The target was the BRCT domain of DNA ligase from Syntrophus aciditrophicus: PRSAPLTGKTFVFTGALSRMTRDEAKQIVESLGGQAAGTVTKKTDYVVAGEAAGSKLQKAQKAGIAILSEEEFLRLAGKI

The starting binder was a 124-residue nanobody: QVQLVESGGGLVQAGGSLRLSCAASGFPRDNYFMAWFRRAPGKEREFVAAILGDLGYTFYTDSVKGRFTISRDHAKNTVSLQMNSLRPEDTAVYYCAASREFSSFSSAGSWAYWGQGTRVTVSA

Computed backbone of the complex, before any changes:
């Protein structure tokens, strides 16, 4: 199996995900050693933005937090 | 304001090696995405390699796999491209690119910040 490449990293998902549910997204992050959280904080490492992303995306942008599209998150996770 | 400054270009014989560096400044956080693109004379910029934040994931265009290595030094805020086994077709201006938002690593339009480029010439 793969190593745990997301160890120590916190992800927040925002907007409408088209390829997965929020539970599936959480499971993917956790299977790679990371954590999924519901709120953007200064400890958030990555935000994954789906369609029509709202205030969490705006908060991440203001804080300079790295933002991935759903597609690039899935590519990073080896799902596409 | 974000600045990217490339260095390390030059003239090298086929089979040789060069190491390119890109110094980044002006990002509010260290966790941003970086890439190298190149433009050969008369052609459009093409993707070479990317490194995703501090996660260690790397991506390469097929023609450079096994020969080029992208790496990042977070302490110095630099990204490097080690280019080994260089071929004349690697001749190009090499550009460093960066972004805090990432939707497609292989598309130049997905990258928000660009350096001025450093020229690499590989002679036969």
């Amino acid at each position: 199996p793969r190593s745990a490449p997301l160890t120590g990293k916190t992800f927040v998902f925002t907007g409408a995900l088209s390829r997965m549910t929020r539970d599936e997204a959480k499971q993917i992050v956790e299977s790679l050693g990371g954590q999924a959280a519901g709120t953007v904080t200064k400890k958030t490492d990555y935000v994954v933005a789906g369609e029509a992303a709202g205030s969490k995306l705006q908060k991440a942008q203001k804080a300079g937090i790295a933002i991935l599209s759903e597609e690039e998150f899935l590519r990073l996770a080896g799902k596409i | 304001q974000v600045q990217l400054v490339e260095s390390g270009g030059g003239l090298v014989q086929a089979g040789g090696s060069l190491r390119l560096s890109c110094a980044a400044s002006g990002f509010p956080r260290d966790n941003y995405f970086m890439a190298w693109f190149r433009r050969a004379p008369g052609k459009e910029r093409e993707f070479v390699a990317a490194i995703l934040g501090d996660l260690g994931y790397t991506f390469y265009t097929d023609s450079v796999k096994g020969r080029f290595t992208i790496s990042r030094d977070h302490a110095k805020n630099t990204v490097s491209l080690q280019m080994n086994s260089l071929r004349p077709e690697d001749t190009a201006v090499y550009y460093c690119a960066a972004s805090r938002e990432f939707s497609s690593f292989s598309s130049a339009g997905s990258w928000a910040y660009w350096g001025q480029g450093t020229r690499v010439t590989v002679s036969a």

The site centred on the target's strand segment I67–S69, whose backbone paired with the nanobody's CDR3. CDR1 lay against target Y46 and the loop around G64, while CDR2 reached target K9 and a nonpolar patch formed by P5, L6 and L76. Target helix residues Q61, E72 and R75 also met CDR3.

Every structure and binding outcome here was computed, not measured. Residues are numbered sequentially along each chain, without an antibody numbering scheme. Substitutions are always in the binder, and each variant was built from and compared with the baseline, the best design up to that point.

The first variant combined P28→N and F33→M in CDR1. P28 had only grazed target G64, whereas F33 had rested against target Y46, A66, I67 and L68. In terms of predicted binding, the pair was a large step backward from the baseline. No reliable bound structure emerged. A flexible methionine may cover this patch less well than a flat ring, although neither substitution was isolated.

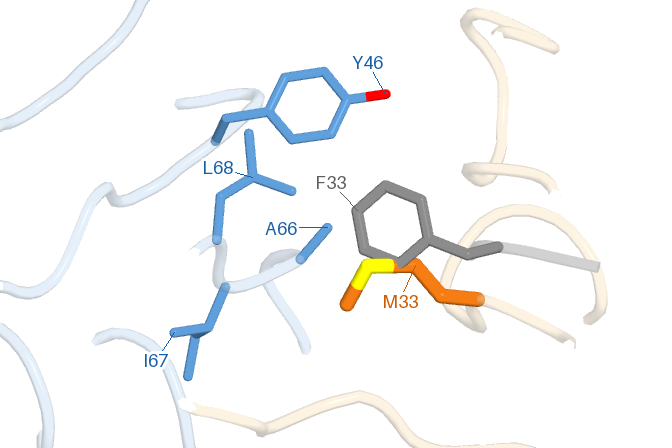
F33→M beside target Y46, A66, I67 and L68, with the old side chain gray, the new one orange and target residues blue. Dashes in these pictures mark polar contacts in a single prediction; the description keeps to bonds found in a majority of the models.

Y57→M replaced a CDR2 tyrosine that lay against target P5 and L76. Per the model, binding moved sharply downward relative to the baseline. The nanobody could not be placed with confidence, so there were no new contacts to explain the loss.

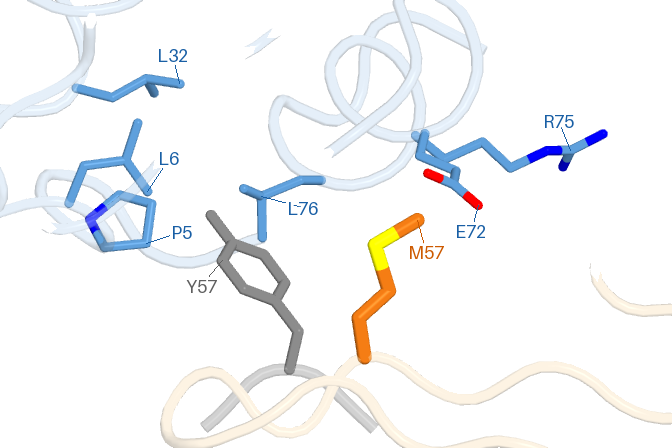
Y57→M near target P5, L6 and L76.

F102→L altered a CDR3 residue whose backbone hydrogen-bonded to those of target I67 and S69, and which packed against target L68 and E72. For this binder, the substitution was predicted to help binding greatly, and it entered the baseline. Leucine kept the backbone bonds but gave up the packing, while binder F105 gained contact with target E72. The smaller side chain may have let the loop settle more comfortably.

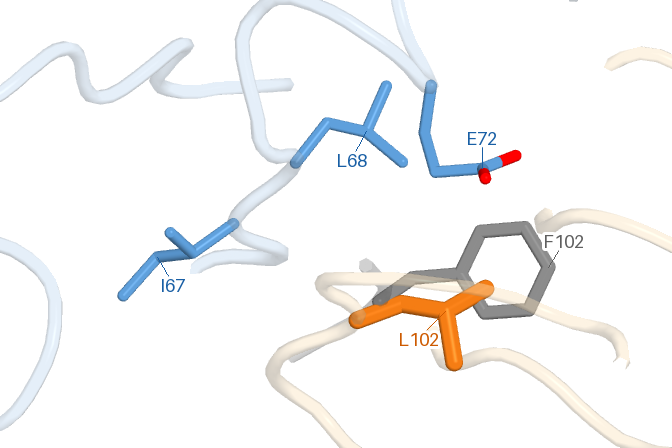
F102→L beside target I67, L68 and E72.

Y57→K was paired with E101→L. Y57 had touched target P5 and L76, and E101 had hydrogen-bonded to target Q61 while lying against Q61 and I67. Set against the baseline, modelled binding was weaker. K57 retained only target L76, and L101 only target I67. Binder D54 lost a backbone hydrogen bond with target Y46, though binder F105 gained one with target E72. Either charge on a nonpolar patch or loss of the Q61 bond could have been responsible.

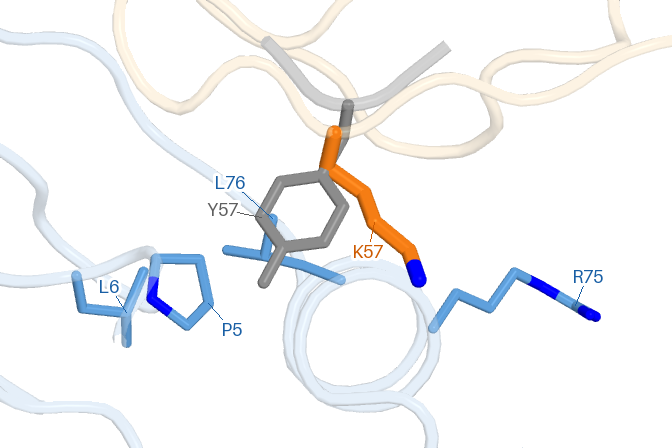
Y57→K near target P5, L6, R75 and L76.

Y57→M was then made in the L102 background, again replacing the ring against target P5 and L76. With it in place, predicted binding was about the same as for the baseline, which kept Y57. Methionine preserved both contacts, although binder D54 lost its backbone bond with target Y46. The contrast with the earlier result suggests that tolerance at one position depended on the rest of the interface.

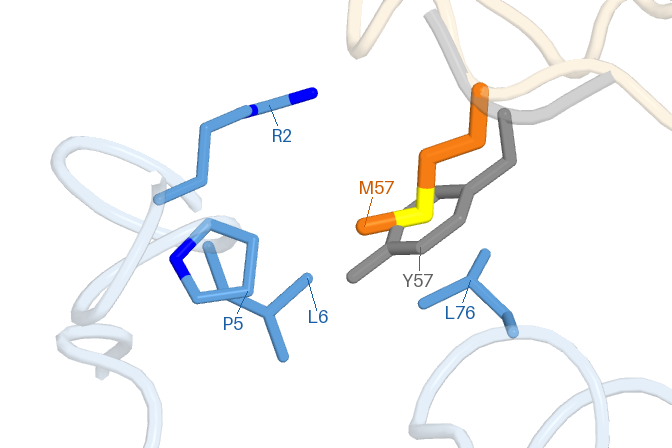
Y57→M near target R2, P5, L6 and L76.

F33→N put a small amide in place of the ring covering target Y46, A66, I67 and L68. In terms of computed binding, this was a major setback from the baseline. No dependable complex was obtained. Asparagine was probably too short and polar for this hydrophobic surface, and here the loss could be assigned to position 33 alone.

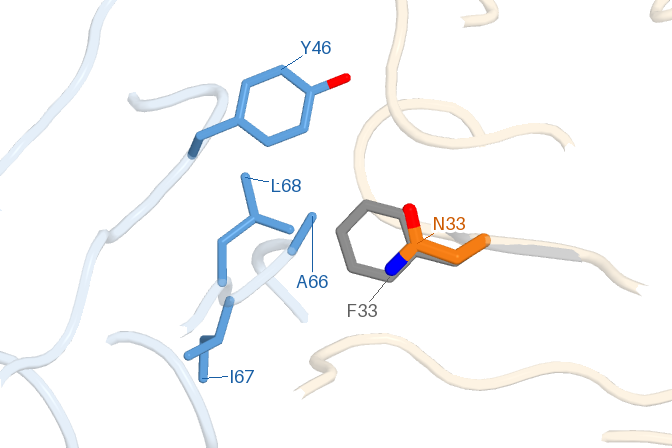
F33→N superimposed on the baseline pose, beside target Y46, A66, I67 and L68.

R29→I accompanied L102→A. R29 had hydrogen-bonded to the backbone of target K42 and A63 and touched target G64 and I65; L102 had paired with the target strand. According to the model, binding fell far below the baseline. The bound arrangement was uncertain. Isoleucine cannot donate arginine's side-chain hydrogen bonds, a plausible cause, but shortening residue 102 may also have contributed.

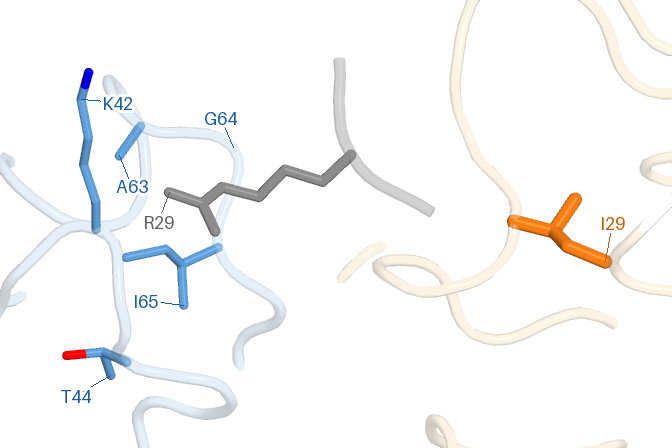
R29→I superimposed on the baseline pose, near target K42, A63, G64 and I65.

R29→I was also combined with L55→Q, changing both the arginine at the target's G64 loop and a leucine nestled against target L6, K9 and Y46. For this binder, the pair was expected to hinder binding severely. Its contacts could not be reliably assigned. Losing hydrogen bond donors at one site and nonpolar character at the other could each have been costly.

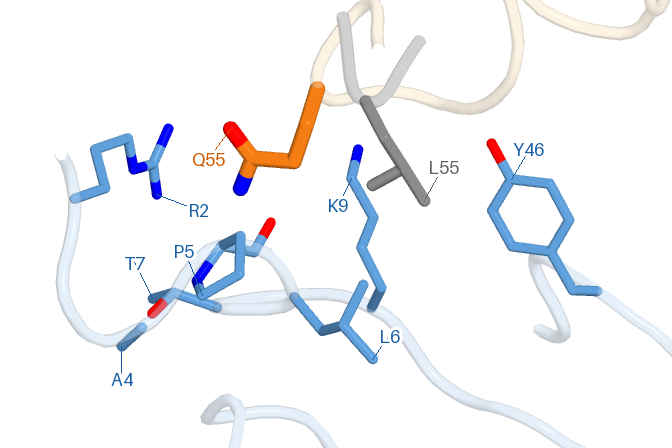
L55→Q superimposed on the baseline pose, near target L6, K9 and Y46.

Y57→F removed only the hydroxyl from the ring touching target P5 and L76. Compared with the baseline, predicted binding was equivalent, and the substitution was not carried forward. Phenylalanine kept those contacts and also reached target L6, suggesting that the hydroxyl contributed little.

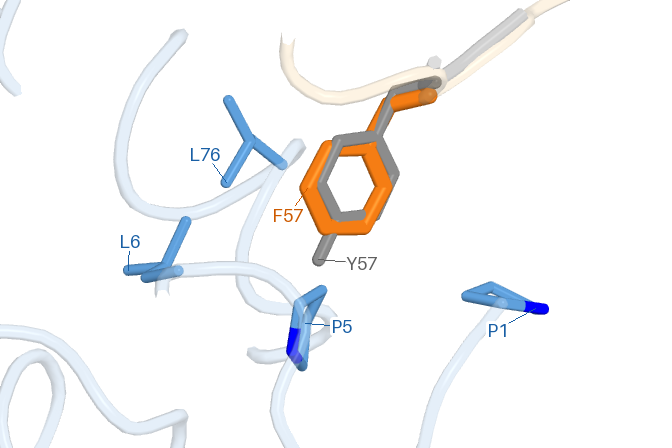
Y57→F beside target P5, L6 and L76.

D54→K came with F105→Y. D54 had formed a salt bridge with target K9 and hydrogen bonds with target Y46, close to the like charge of target D45; F105 had leaned on target E72 and R75. With both in place, computed binding was far weaker than for the baseline. No trustworthy pose resulted. Repulsion between the new lysine and target K9 is a likely reason, though the added hydroxyl was not tested separately.

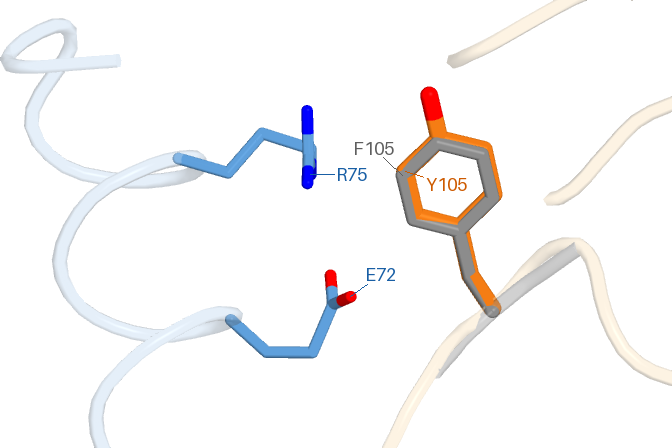
F105→Y superimposed on the baseline pose, beside target E72 and R75.

Y57→F was next joined by E101→G, altering residues that met target P5 and L76, and target Q61 and I67, respectively. In terms of predicted binding, this was a long step backward from the baseline. The interface could not be confidently modelled. Because Y57→F alone had been neutral, glycine was the likelier cause: it removes the side chain that bonded to target Q61 and makes the backbone more flexible.

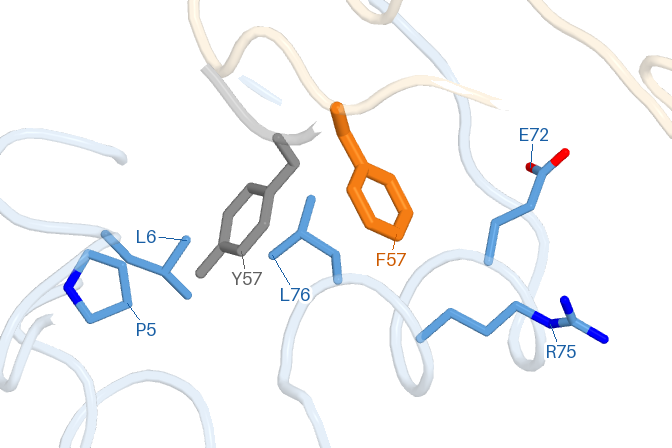
Y57→F near target P5, L6, R75 and L76.

R29→L replaced the arginine that bonded to the backbone of target K42 and A63. Per the model, binding dropped steeply relative to the baseline. No well-defined complex was found. As in the isoleucine variants, a hydrocarbon side chain presumably could not satisfy the target's backbone carbonyls.

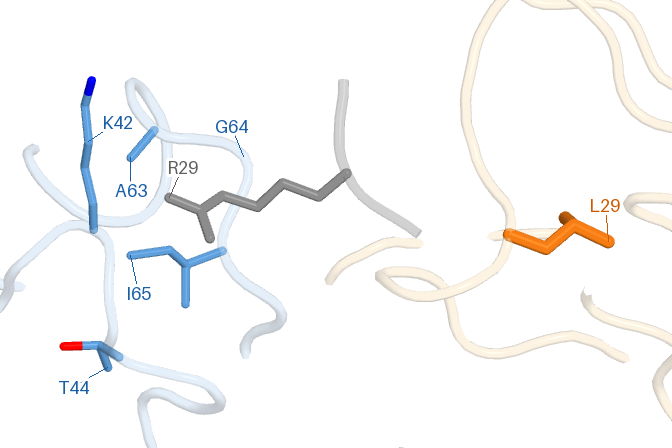
R29→L superimposed on the baseline pose, near target K42, T44 and A63.

E101→S and L102→V changed neighbours, the first touching target Q61 and I67, the second paired with target I67 and S69. For this binder, the combination was predicted to hinder binding. Valine maintained the backbone bonds, but serine lost target Q61 and scarcely reached I67. Serine's short reach may explain the decline, although valine could have shared in it.

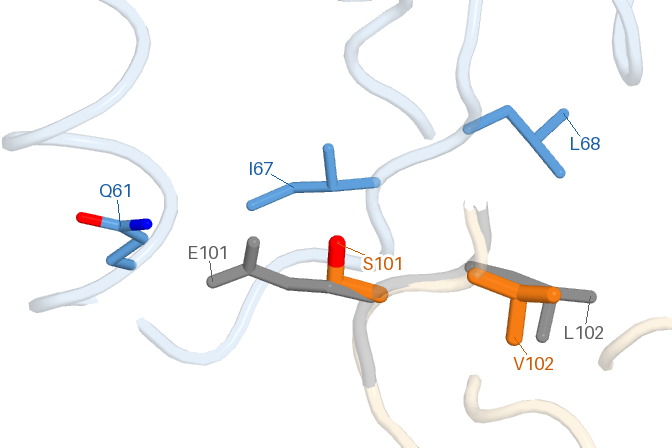
E101→S and L102→V beside target Q61, I67 and L68.

F33→Q and L102→W replaced the ring on the target's Y46 and A66–L68 patch and the leucine along the target strand. Against the baseline, modelled binding was much weaker. The binder's placement was left in doubt. A polar residue at 33 and a large ring at 102 both resembled less favorable earlier choices, so either could have mattered.

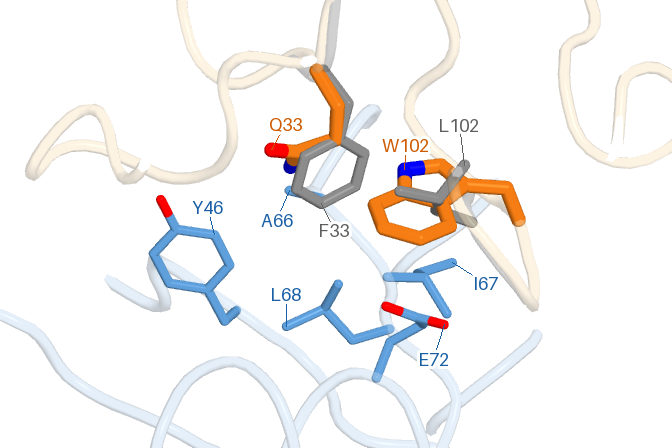
F33→Q and L102→W superimposed on the baseline pose, near target Y46, L68 and E72.

F33→H and L102→T changed the same residues, both of which had contacted target I67. With these in place, predicted binding was far weaker than for the baseline. Histidine hydrogen-bonded to the target I67 backbone but packed only against L68, and threonine bonded to target E72 while losing the strand pairing. Binder L52 gained contact with target E72, but E101 lost its packing against target Q61 and binder S103 its backbone bond with target S69. The new polar contacts apparently could not repay the lost packing and pairing.

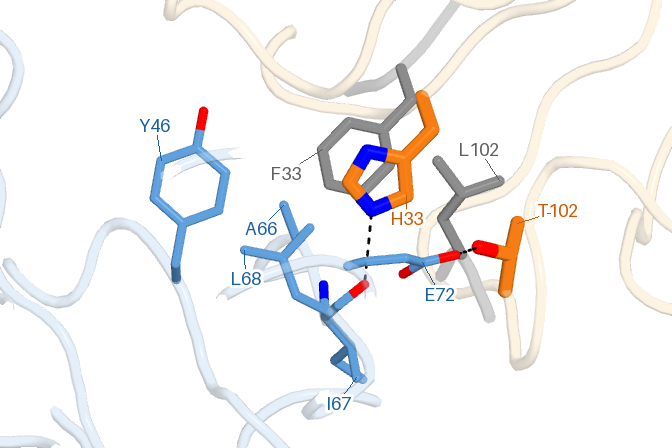
F33→H and L102→T beside target Y46, I67, L68 and E72.

Y57→I and F105→M replaced aromatic residues lying against target P5 and L76, and target E72 and R75, respectively. In terms of predicted binding, the pair was an improvement, and both joined the baseline. Isoleucine kept the tyrosine's contacts, methionine packed against target E72 and made a backbone hydrogen bond with it, and binder L52 now reached target L76. Slimmer side chains may have fitted the target helix better, but neither can be credited alone.

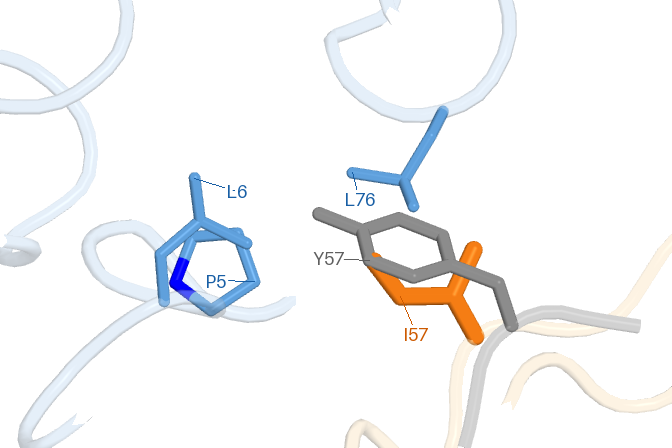
Y57→I beside target P5, L6 and L76.

D54→E and F59→M changed the aspartate bonded to target K9 and Y46 and a CDR2 ring resting on target R75. Per the model, binding moved far downward from the baseline. No convincing bound structure was produced. Glutamate keeps the charge, but its extra length may have spoiled the bonding geometry; loss of the ring is another possibility.

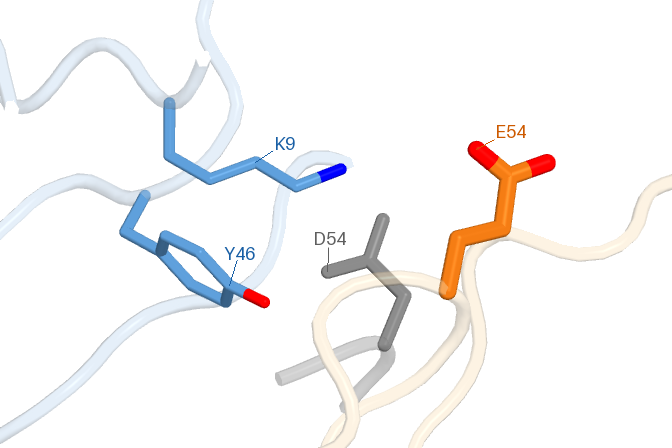
D54→E beside target K9 and Y46.

L52→V was combined with R100→V. L52 had touched target L76, while R100 had lain against target G64 and paired with the I67 backbone. For this binder, the substitutions were predicted to help binding, and both were carried forward. V100 preserved the arginine's contacts, and V52 only brushed target Y46 and L76. Binder R29 exchanged a bond to the target T44 backbone for one to A63, and binder M105 lost its packing against target E72. Position 100 evidently did not need arginine, but the contacts do not explain the gain.

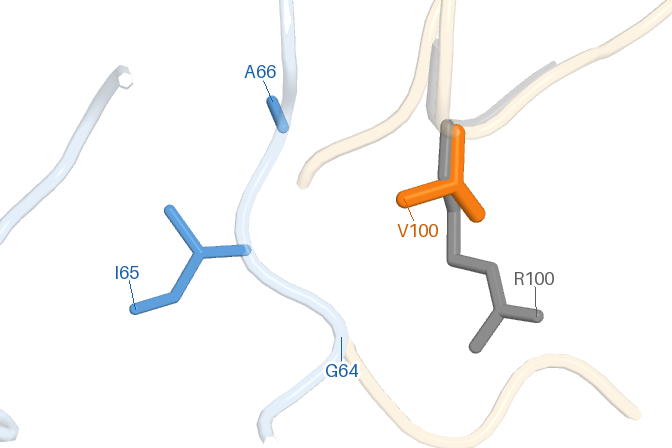
R100→V beside target G64, I65 and A66.

D54→W and S103→L replaced the salt-bridge partner of target K9 and a serine sharing a backbone hydrogen bond with target S69. Relative to the baseline, computed binding was far weaker. The complex could not be modelled reliably. Tryptophan cannot form the salt bridge, and either larger side chain may have crowded its site.

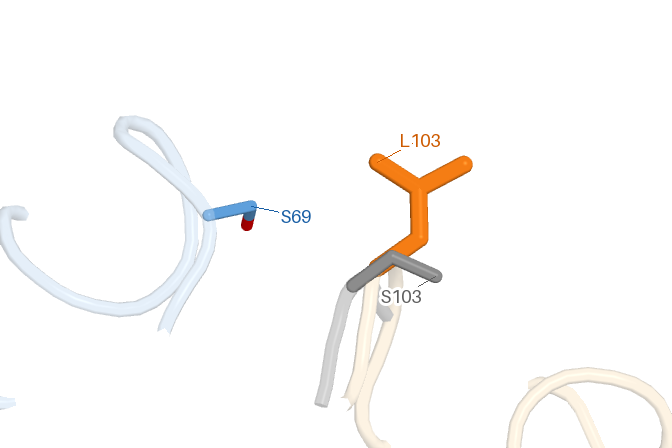
S103→L superimposed on the baseline pose, beside target S69.

The best design overall carried L52→V, Y57→I, R100→V, F102→L and F105→M, and was predicted to bind far better than the start, with a confidently modelled interface: QVQLVESGGGLVQAGGSLRLSCAASGFPRDNYFMAWFRRAPGKEREFVAAIVGDLGITFYTDSVKGRFTISRDHAKNTVSLQMNSLRPEDTAVYYCAASVELSSMSSAGSWAYWGQGTRVTVSA

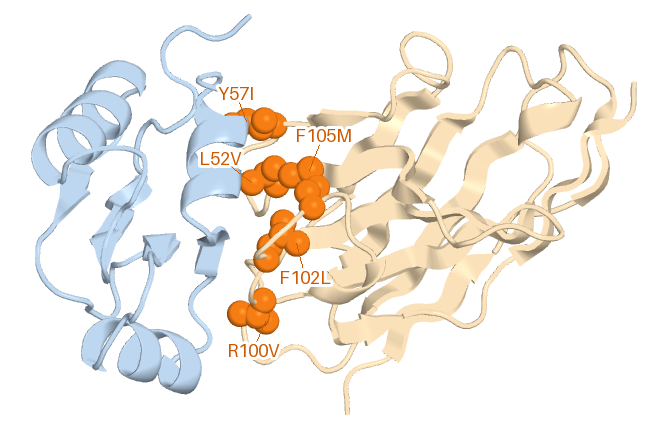
The final complex, with the target pale blue, the binder pale orange and side chains that differ from the start as orange spheres.

For this target, the predictions favor a binder that pairs with the I67–S69 strand through the backbone of positions 100 and 102. Valine was sufficient at 100, and leucine was preferred to phenylalanine at 102. Around that pairing they favor nonpolar cover: binder F33 over target Y46 and A66–L68, binder L55 and I57 across the target's P5, L6 and L76 patch, and binder F59 against target R75 and L76. Position 57 accepted several hydrophobic side chains once L102 was present, and methionine served at 105 alongside I57.

The favored polar anchors are binder R29 donating to the target's loop backbone, binder D54 meeting target K9 and Y46, and binder E101 reaching target Q61, supported by hydrogen bonds from binder N31 and S103. The clearest things to avoid are a small polar residue at 33 and an aliphatic one at 29, each predicted to be very costly alone. Replacing D54 or E101, making position 55 polar, or putting lysine at 57 also appears unfavorable, though that evidence comes only from paired substitutions.